User: The target is mitochondrial rRNA methyltransferase 2 from Saccharomycetales.

Target sequence: MHILGQFCNRVGNGTSYGRGVHAVKIHLYTSYSGTSKHCQLNVQIRSKSSVSSERWLRRQKDDPHTKEAKKQHYRSRAAYKLIELDHKFSLFKRNTLRIVDLGFAPGAWTQVAMQRMAQLGQKPKILGVDIIPSTPPEGAQFLHGDIFSRKTHQEIRDNFPNNEVDLVMSDMMANTSGIKDNDHLASMELCEGALMLAASTLKTNGALVMKFYTGREERQLEEKCRKMFKKVHRMKPSACRPESREMYFVCLGRSN

Starting minibinder: NEDEEFAKELIDVFEKILEEQLKAAKEEDEFSEEGLDRFIRLLVDMQNFMAELEELDEELEKQ

Predicted structure:
């Protein structure tokens, strides 16, 4: 009982929600089947208006797509950064049906998106885009293309109903030089490319999420984002190392 | 062991998210419908993470 046991002890000990009309108790416990260890999640929700929530919990446990989505999740910081961003900003909703994943390789963000939408009972169209050839997860599509190419923008639009998307996600990064100003400026150029794609493809009230590295020019980019979106947030996911200059713009509510 | 260190960092992430959602529920004296949906999503993520930790522990035992 090693890392799994540490998790169960820390989360299980802190999960009782007080008394009153609604109470939640979470029990995490370790059991053995032969020599195999496993931890089980037992949740008690004392809310009388939670019929839809009970049905939701049952559906999530029985979802066959959860098993396939796990093939790529562990050890991936990228996957858990997006998971944290979604917990904060609710990026995946029942109507988030048309999704572009910029900087696709190796596909971690697409897998998170597929898992999220399957949890909502939805089958999204997801197009991964990268200059590095990659094989997408089953159920997603891939476009080998350069985000700075007008032809690539047209190919992206042609892949979607009504030539529009609901969410543009960008985890693109330049090859790091180790020189802070160069890495920052390269990330600003990638963000400009993602923003231009969003300008040509993103639906009214759609969202854009993009990685950047902090530096002098981020304010100018943020101002451009605020001209296109109702709300612009900056977030450093907790899964990032503290000394990392990596951050994310979360742009919500595309304006007309 | 880089994988082990990352897994421990993720324990902190999940604990923080759980604390934030429970705090929000306490401030409202109940879960809203949206709040409960977010909480259920967190439980699924924790279940998936526990499965990944089980696999990691097995790999570490083979080393």
């Amino acid at each position: 009982m090693h890392i799994l046991g540490q998790f169960c002890n820390r989360v299980g000990n802190g999960t009782s929600y007080g008394r009153g009309v609604h109470a939640v108790k979470i029990h995490l416990y370790t059991s053995y089947s032969g020599t195999s260890k496993h931890c089980q999640l037992n949740v008690q929700i004392r809310s009388k208006s939670s019929v839809s929530s009970e049905r939701w919990l049952r559906r999530q446990k029985d979802d066959p797509h959860t098993k396939e989505a796990k093939k790529q999740h562990y050890r991936s910081r990228a996957a858990y950064k997006l998971i944290e961003l979604d917990h904060k900003f609710s990026l995946f909703k029942r109507n988030t049906l048309r999704i572009v994943d910029l900087g696709f390789a190796p596909g971690a963000w697409t897998q998170v998106a597929m898992q999220r939408m399957a949890q909502l009972g939805q089958k999204p169209k997801i197009l991964g885009v990268d200059i590095i050839p990659s094989t997408p997860p089953e159920g997603a599509q891939f476009l080998h293309g350069d985000i700075f190419s007008r032809k690539t923008h047209q190919e992206i639009r042609d892949n979607f109903p009504n030539n529009e998307v609901d969410l543009v996600m960008s985890d693109m990064m330049a090859n790091t030089s180790g020189i802070k100003d160069n890495d920052h400026l390269a990330s600003m150029e990638l963000c400009e490319g993602a923003l231009m794609l969003a300008a040509s493809t993103l639906k009214t009230n759609g969202a854009l999420v993009m990685k950047f590295y902090t530096g002098r020019e981020e304010r100018q980019l943020e101002e451009k984002c605020r001209k296109m979106f109702k709300k612009v947030h900056r977030m450093k996911p907790s899964a990032c190392r503290p000394e990392s200059r990596e951050m994310y713009f979360v742009c919500l509510g595309r304006s007309n | 062991n880089e994988d082990e260190e990352f897994a421990k960092e993720l324990i902190d992430v999940f604990e923080k998210i759980l604390e934030e959602q429970l705090k929000a529920a306490k401030e409202e004296d109940e879960f809203s419908e949206e709040g409960l949906d977010r909480f259920i999503r967190l439980l699924v993520d924790m279940q998936n993470f526990m499965a990944e930790l089980e696999e990691l522990d097995e790999e570490l035992e083979k080393q």

Advisor: All the structures and changes in binding described here are computed predictions, not measurements.

User: What does the binder substitution F49Y do in the first trial?

Advisor: F49Y is predicted to weaken binding greatly. Binder Phe49, on the second helix, rests against target Phe7 and Tyr80, whereas the variant cannot be placed reliably. The added hydroxyl may lack room or a polar partner there.

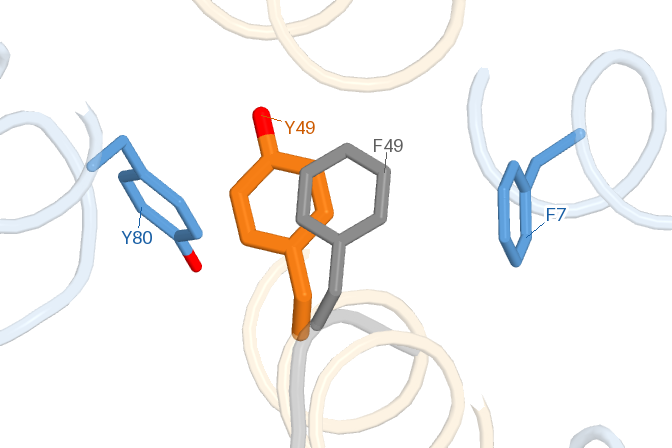
F49Y is overlaid on the earlier pose beside target Phe7 and Tyr80, with the old side chain gray, the new one orange and target residues blue. The close-ups each come from a single predicted structure, whose polar contacts are dashed; a bond that most other predictions lack is treated as absent in the text.

User: What about L18D?

Advisor: L18D is far inferior by the score. Binder Leu18, on the first helix, meets target Thr15 and Ile26. Aspartate gives no dependable complex, plausibly because burying a charge against isoleucine is costly.

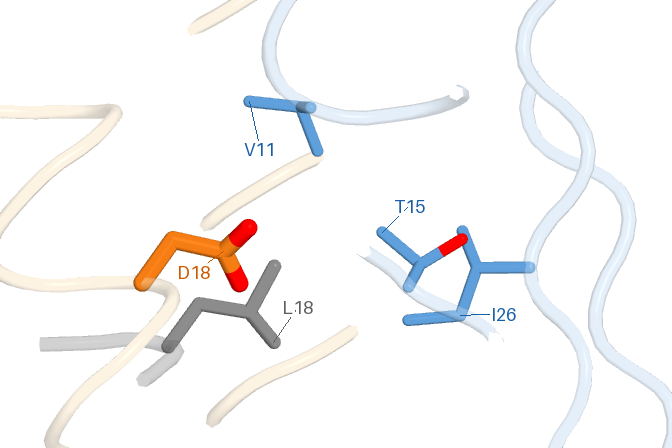
L18D is overlaid on the earlier pose near target Val11, Thr15 and Ile26.

User: And I11M+R38Y?

Advisor: The pair is predicted to be very damaging. Binder Ile11 lies against target Gln6, Phe7 and Arg10, while binder Arg38 only grazes target His87 and Ser90. The variant's placement is uncertain, and neither substitution can be blamed alone.

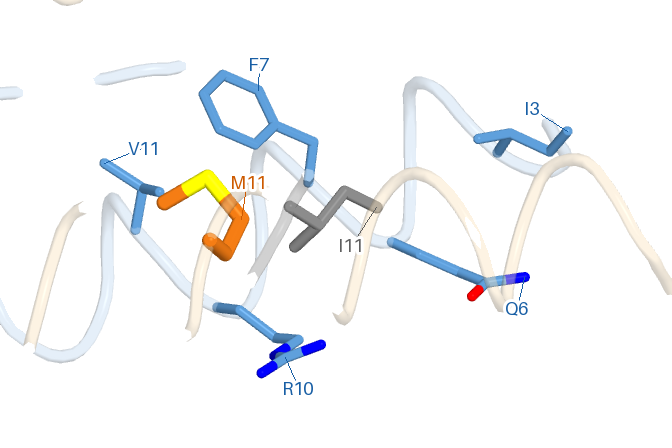
I11M is superimposed on the earlier pose near target Gln6, Phe7 and Arg10.

User: How does I40Q fare?

Advisor: I40Q is predicted to strengthen binding and becomes the current lead. On the binder's second helix, isoleucine touches target Ser53 and Trp56. Glutamine keeps the tryptophan contact and adds a hydrogen bond to target Asp63, suggesting that this spot suits a polar tip.

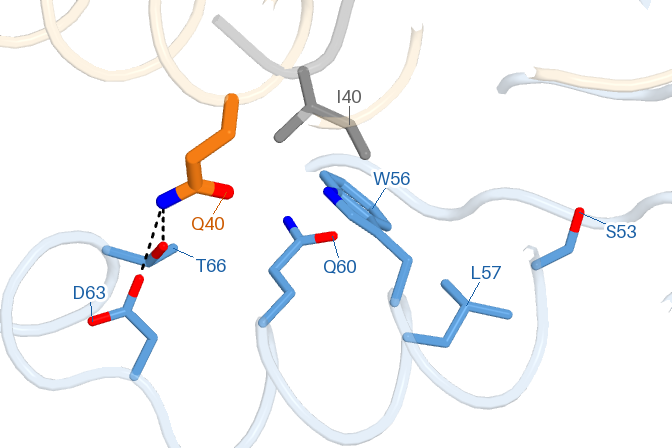
I40Q is shown with target Ser53, Trp56 and Asp63.

User: What happens with F14I+E15D+F49G?

Advisor: Together they are predicted to weaken binding severely. Both binder phenylalanines contact target Phe7 and Tyr80, and binder Glu15 forms a salt bridge with target Arg10. No reliable arrangement emerges afterward, perhaps because removing two rings and shortening the acid leaves too little support.

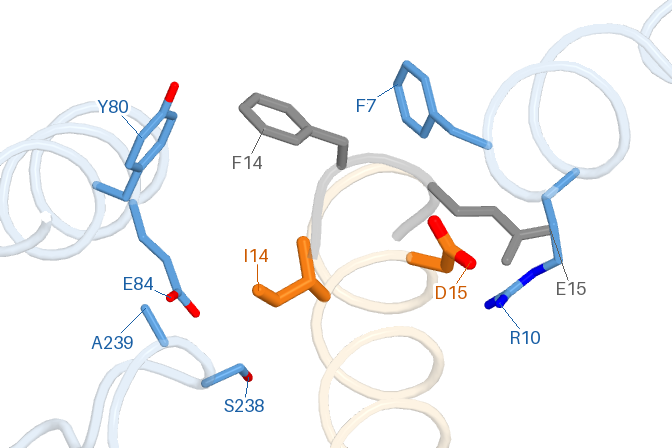
F14I+E15D is overlaid on the earlier pose near target Phe7, Arg10 and Tyr80.

User: What does F6Y do?

Advisor: By the score, F6Y is far inferior to the current lead. Binder Phe6, early in the first helix, sits among target Arg77, Tyr80 and Ala239. The variant has no trustworthy placement, so a poorly accommodated hydroxyl is only a possible explanation.

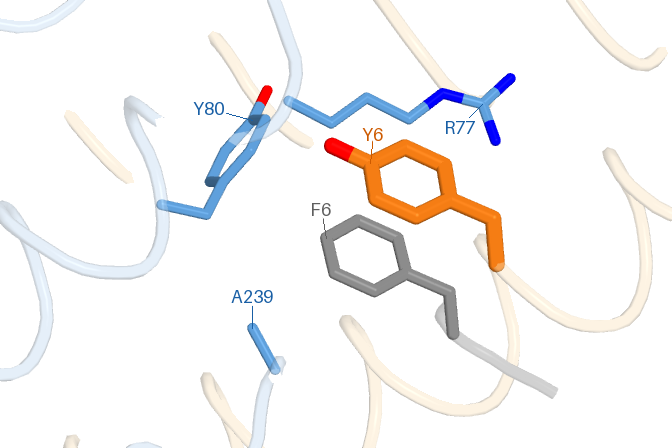
F6Y appears with target Arg77, Tyr80 and Ala239.

User: And F39V?

Advisor: F39V is predicted to be highly damaging. Binder Phe39, on the second helix, reaches target Val43, Ile45 and Trp56. Valine keeps the tryptophan but trades the others for target Tyr17 and Val24. The smaller side chain probably fills this hydrophobic space less well.

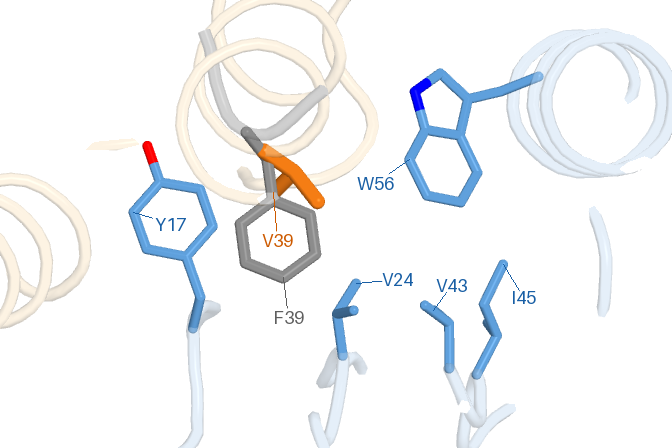
F39V is shown among target Tyr17, Val24, Val43, Ile45 and Trp56.

User: How does N48S compare?

Advisor: N48S is inferior by the score. Binder Asn48 leans on target Gln72, whereas serine instead hydrogen-bonds to the backbone of target Lys70. That bond apparently does not make up for the shorter side chain's lost packing.

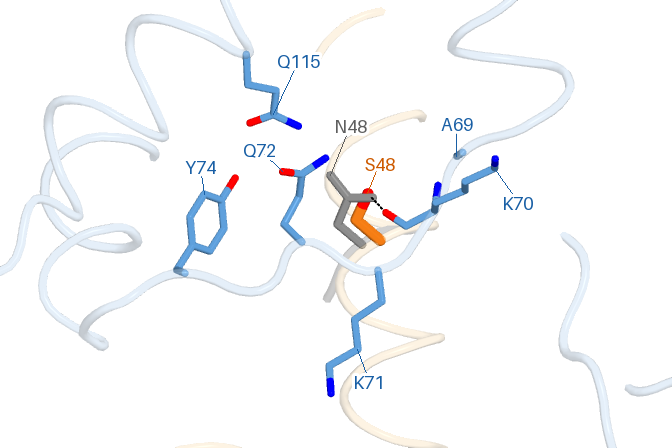
N48S appears near target Lys70 and Gln72.

User: What about F14L?

Advisor: F14L is predicted to weaken binding sharply. Binder Phe14 nestles against target Phe7 and Tyr80, and with leucine the binder cannot be positioned with confidence. Hydrophobicity alone seems insufficient, so the ring's size and flat shape may matter.

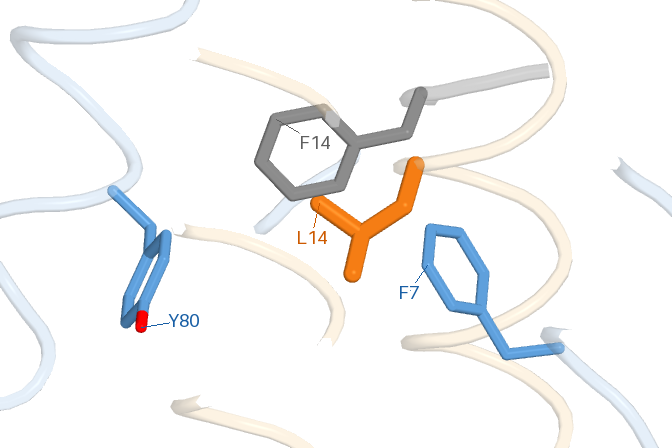
F14L is laid onto the earlier pose beside target Phe7 and Tyr80.

User: And E2K?

Advisor: E2K is predicted to be very damaging. Near the binder's amino terminus, Glu2 forms a salt bridge with target Arg241, while lysine finds no lasting partner. Reversing the charge likely turns attraction into repulsion.

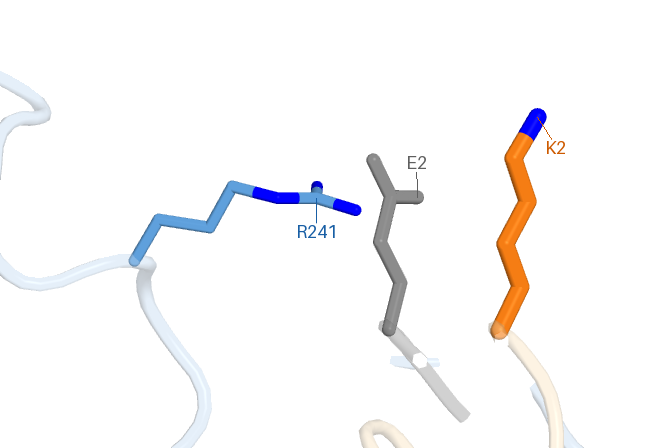
E2K is shown with target Arg241.

User: What comes of L10M+E52F?

Advisor: L10M+E52F is superior by the score, and both join I40Q in the current lead. Binder Met10 keeps leucine's contact with target Tyr80 and also reaches target Ala239. Binder Phe52 gives up glutamate's hydrogen bond to target Tyr80, only brushing that residue and target Arg77. Flexible methionine may fit better, but the two effects are not separated.

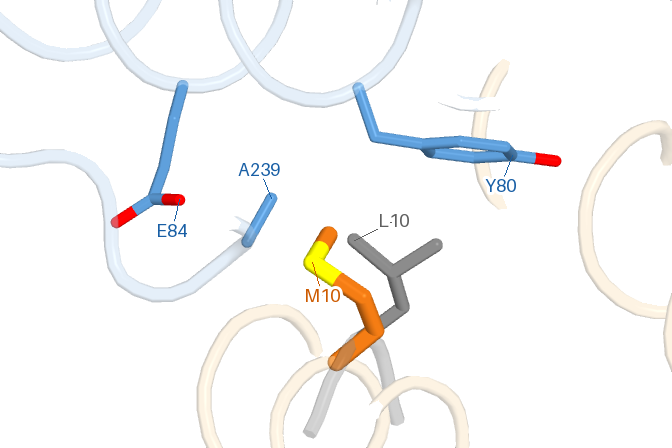
L10M appears with target Tyr80, Glu84 and Ala239.

User: How about E15P+F31L+L42F?

Advisor: This combination is predicted to weaken binding greatly. Binder Pro15 loses glutamate's salt bridge to target Arg10. In the binder's loop, Leu31 keeps target Val24 and adds contacts including target Ala23 and Ile45, while binder Phe42 still meets target His87. The whole binder shifts. Proline may distort the first helix, though its role is not isolated.

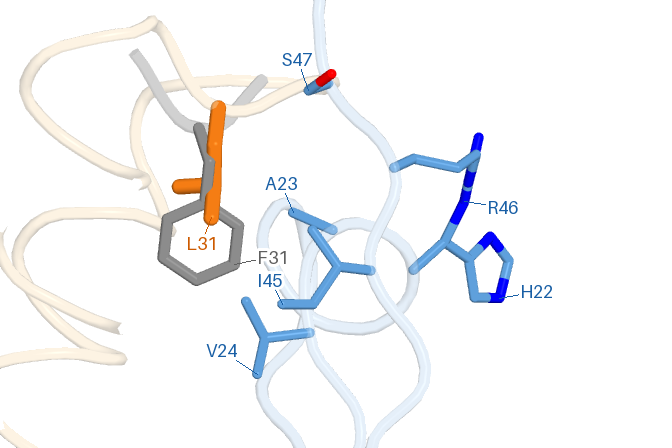
F31L is shown near target Ala23, Val24, Ile45 and Arg46.

User: What does E9K do?

Advisor: E9K is predicted to be advantageous and is carried forward. Binder Glu9 hardly reaches target Ser238, but lysine hydrogen-bonds to the backbone of target Ser238 and Cys240. Its long side chain ends in a donor, which probably suits the carbonyls of this target loop better than an acid does.

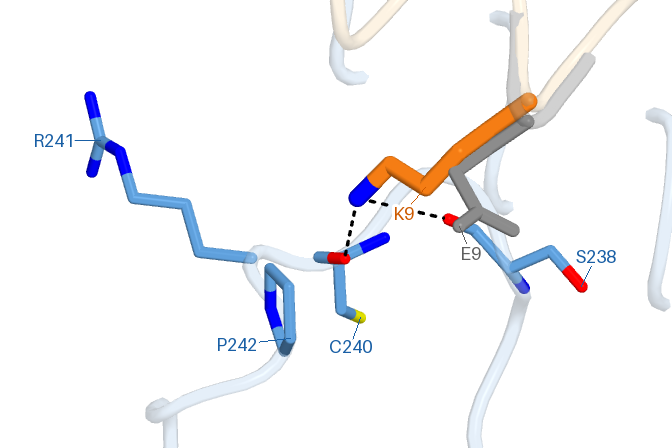
E9K appears beside target Ser238, Cys240, Arg241 and Pro242.

User: And D29G+R41F+F52W?

Advisor: The trio is predicted to strengthen binding, and all enter the current lead. Binder Arg41 forms a salt bridge with target Asp86 but sits near the like charge of target Arg116. Phenylalanine instead lies against target Arg116, Gln119 and Leu120, while binder Arg38 gains contacts with target Asp86. Binder Gly29 loosens the loop's contact with target Val21, and binder Trp52 remains peripheral. Relief of charge repulsion may help, but no single substitution can take the credit.

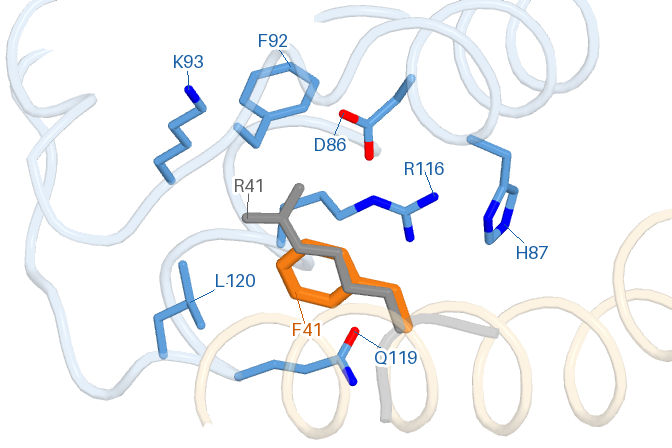
R41F is shown with target Asp86, Arg116, Gln119 and Leu120.

User: How does N48F fare?

Advisor: N48F is predicted to be tolerated, with essentially no change, and is not kept. Binder Asn48 now hydrogen-bonds to target Tyr74, Gln115 and the backbone of Gln72. Phenylalanine rests against those residues and target His73. Given the serine result, enough reach may matter more here than polarity.

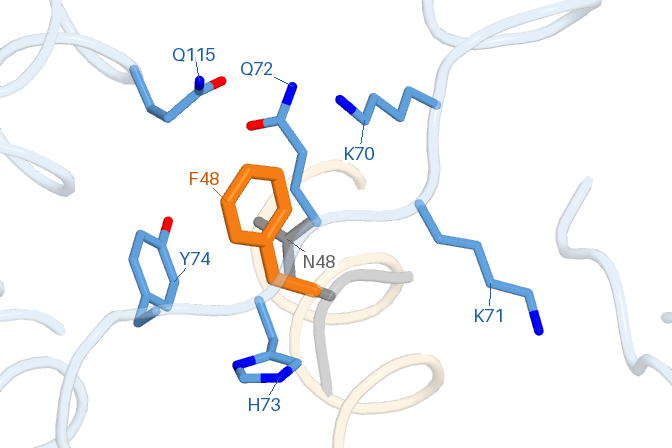
N48F appears among target Gln72, His73, Tyr74 and Gln115.

User: What about L53F+E55P?

Advisor: L53F+E55P is inferior by the score. Binder Leu53 fits against target Ile3, Leu4 and Phe7, but phenylalanine retains only the isoleucine contact. Binder Pro55 loses glutamate's hydrogen bond to target His73. An oversized ring, a disturbed second helix or both could be responsible.

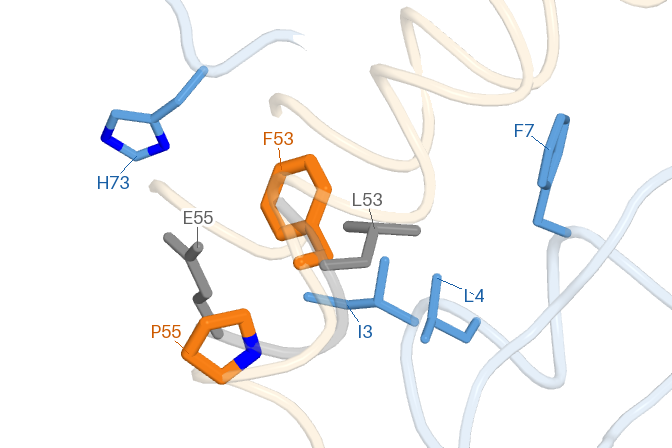
L53F+E55P is shown with target Ile3, Leu4, Phe7 and His73.

User: Which design is best overall?

Advisor: The current lead, carrying E9K+L10M+D29G+I40Q+R41F+E52W, is far superior to the start by the score, and its complex is predicted with confidence.

Final sequence: NEDEEFAKKMIDVFEKILEEQLKAAKEEGEFSEEGLDRFQFLLVDMQNFMAWLEELDEELEKQ

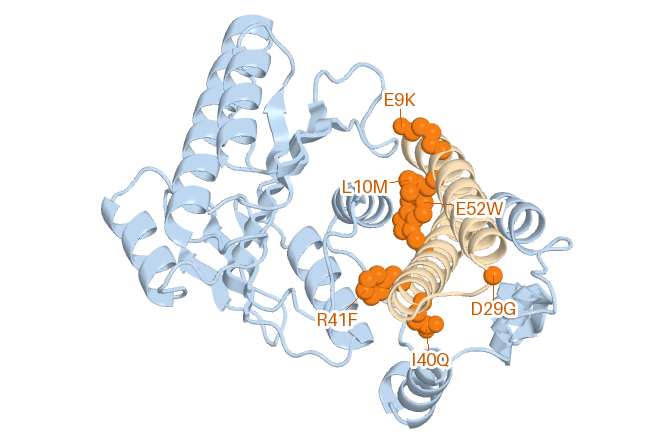
The whole complex shows the target in pale blue and the binder in pale orange, with side chains that differ from the start as orange spheres.

User: What does this target want from a binder?

Advisor: The predictions favor phenylalanine at binder positions 6, 14 and 49, around target Phe7 and Tyr80, and at binder position 39, against the target's hydrophobic strands. Binder Leu18 appears to need its nonpolar character too.

Around that core, they favor an acid at binder position 2 for target Arg241, lysine at 9 for the target's loop backbone, glutamine at 40 beside target Trp56, and something larger than serine at 48. Binder Met10, Gly29, Phe41 and Trp52 are supported only in combination.

The predictions argue against adding hydroxyls to binder Phe6 or Phe49, shrinking the core rings, putting an acid at position 18 or reversing the charge at position 2. Proline within either helix also looks risky, although it appears only alongside other substitutions.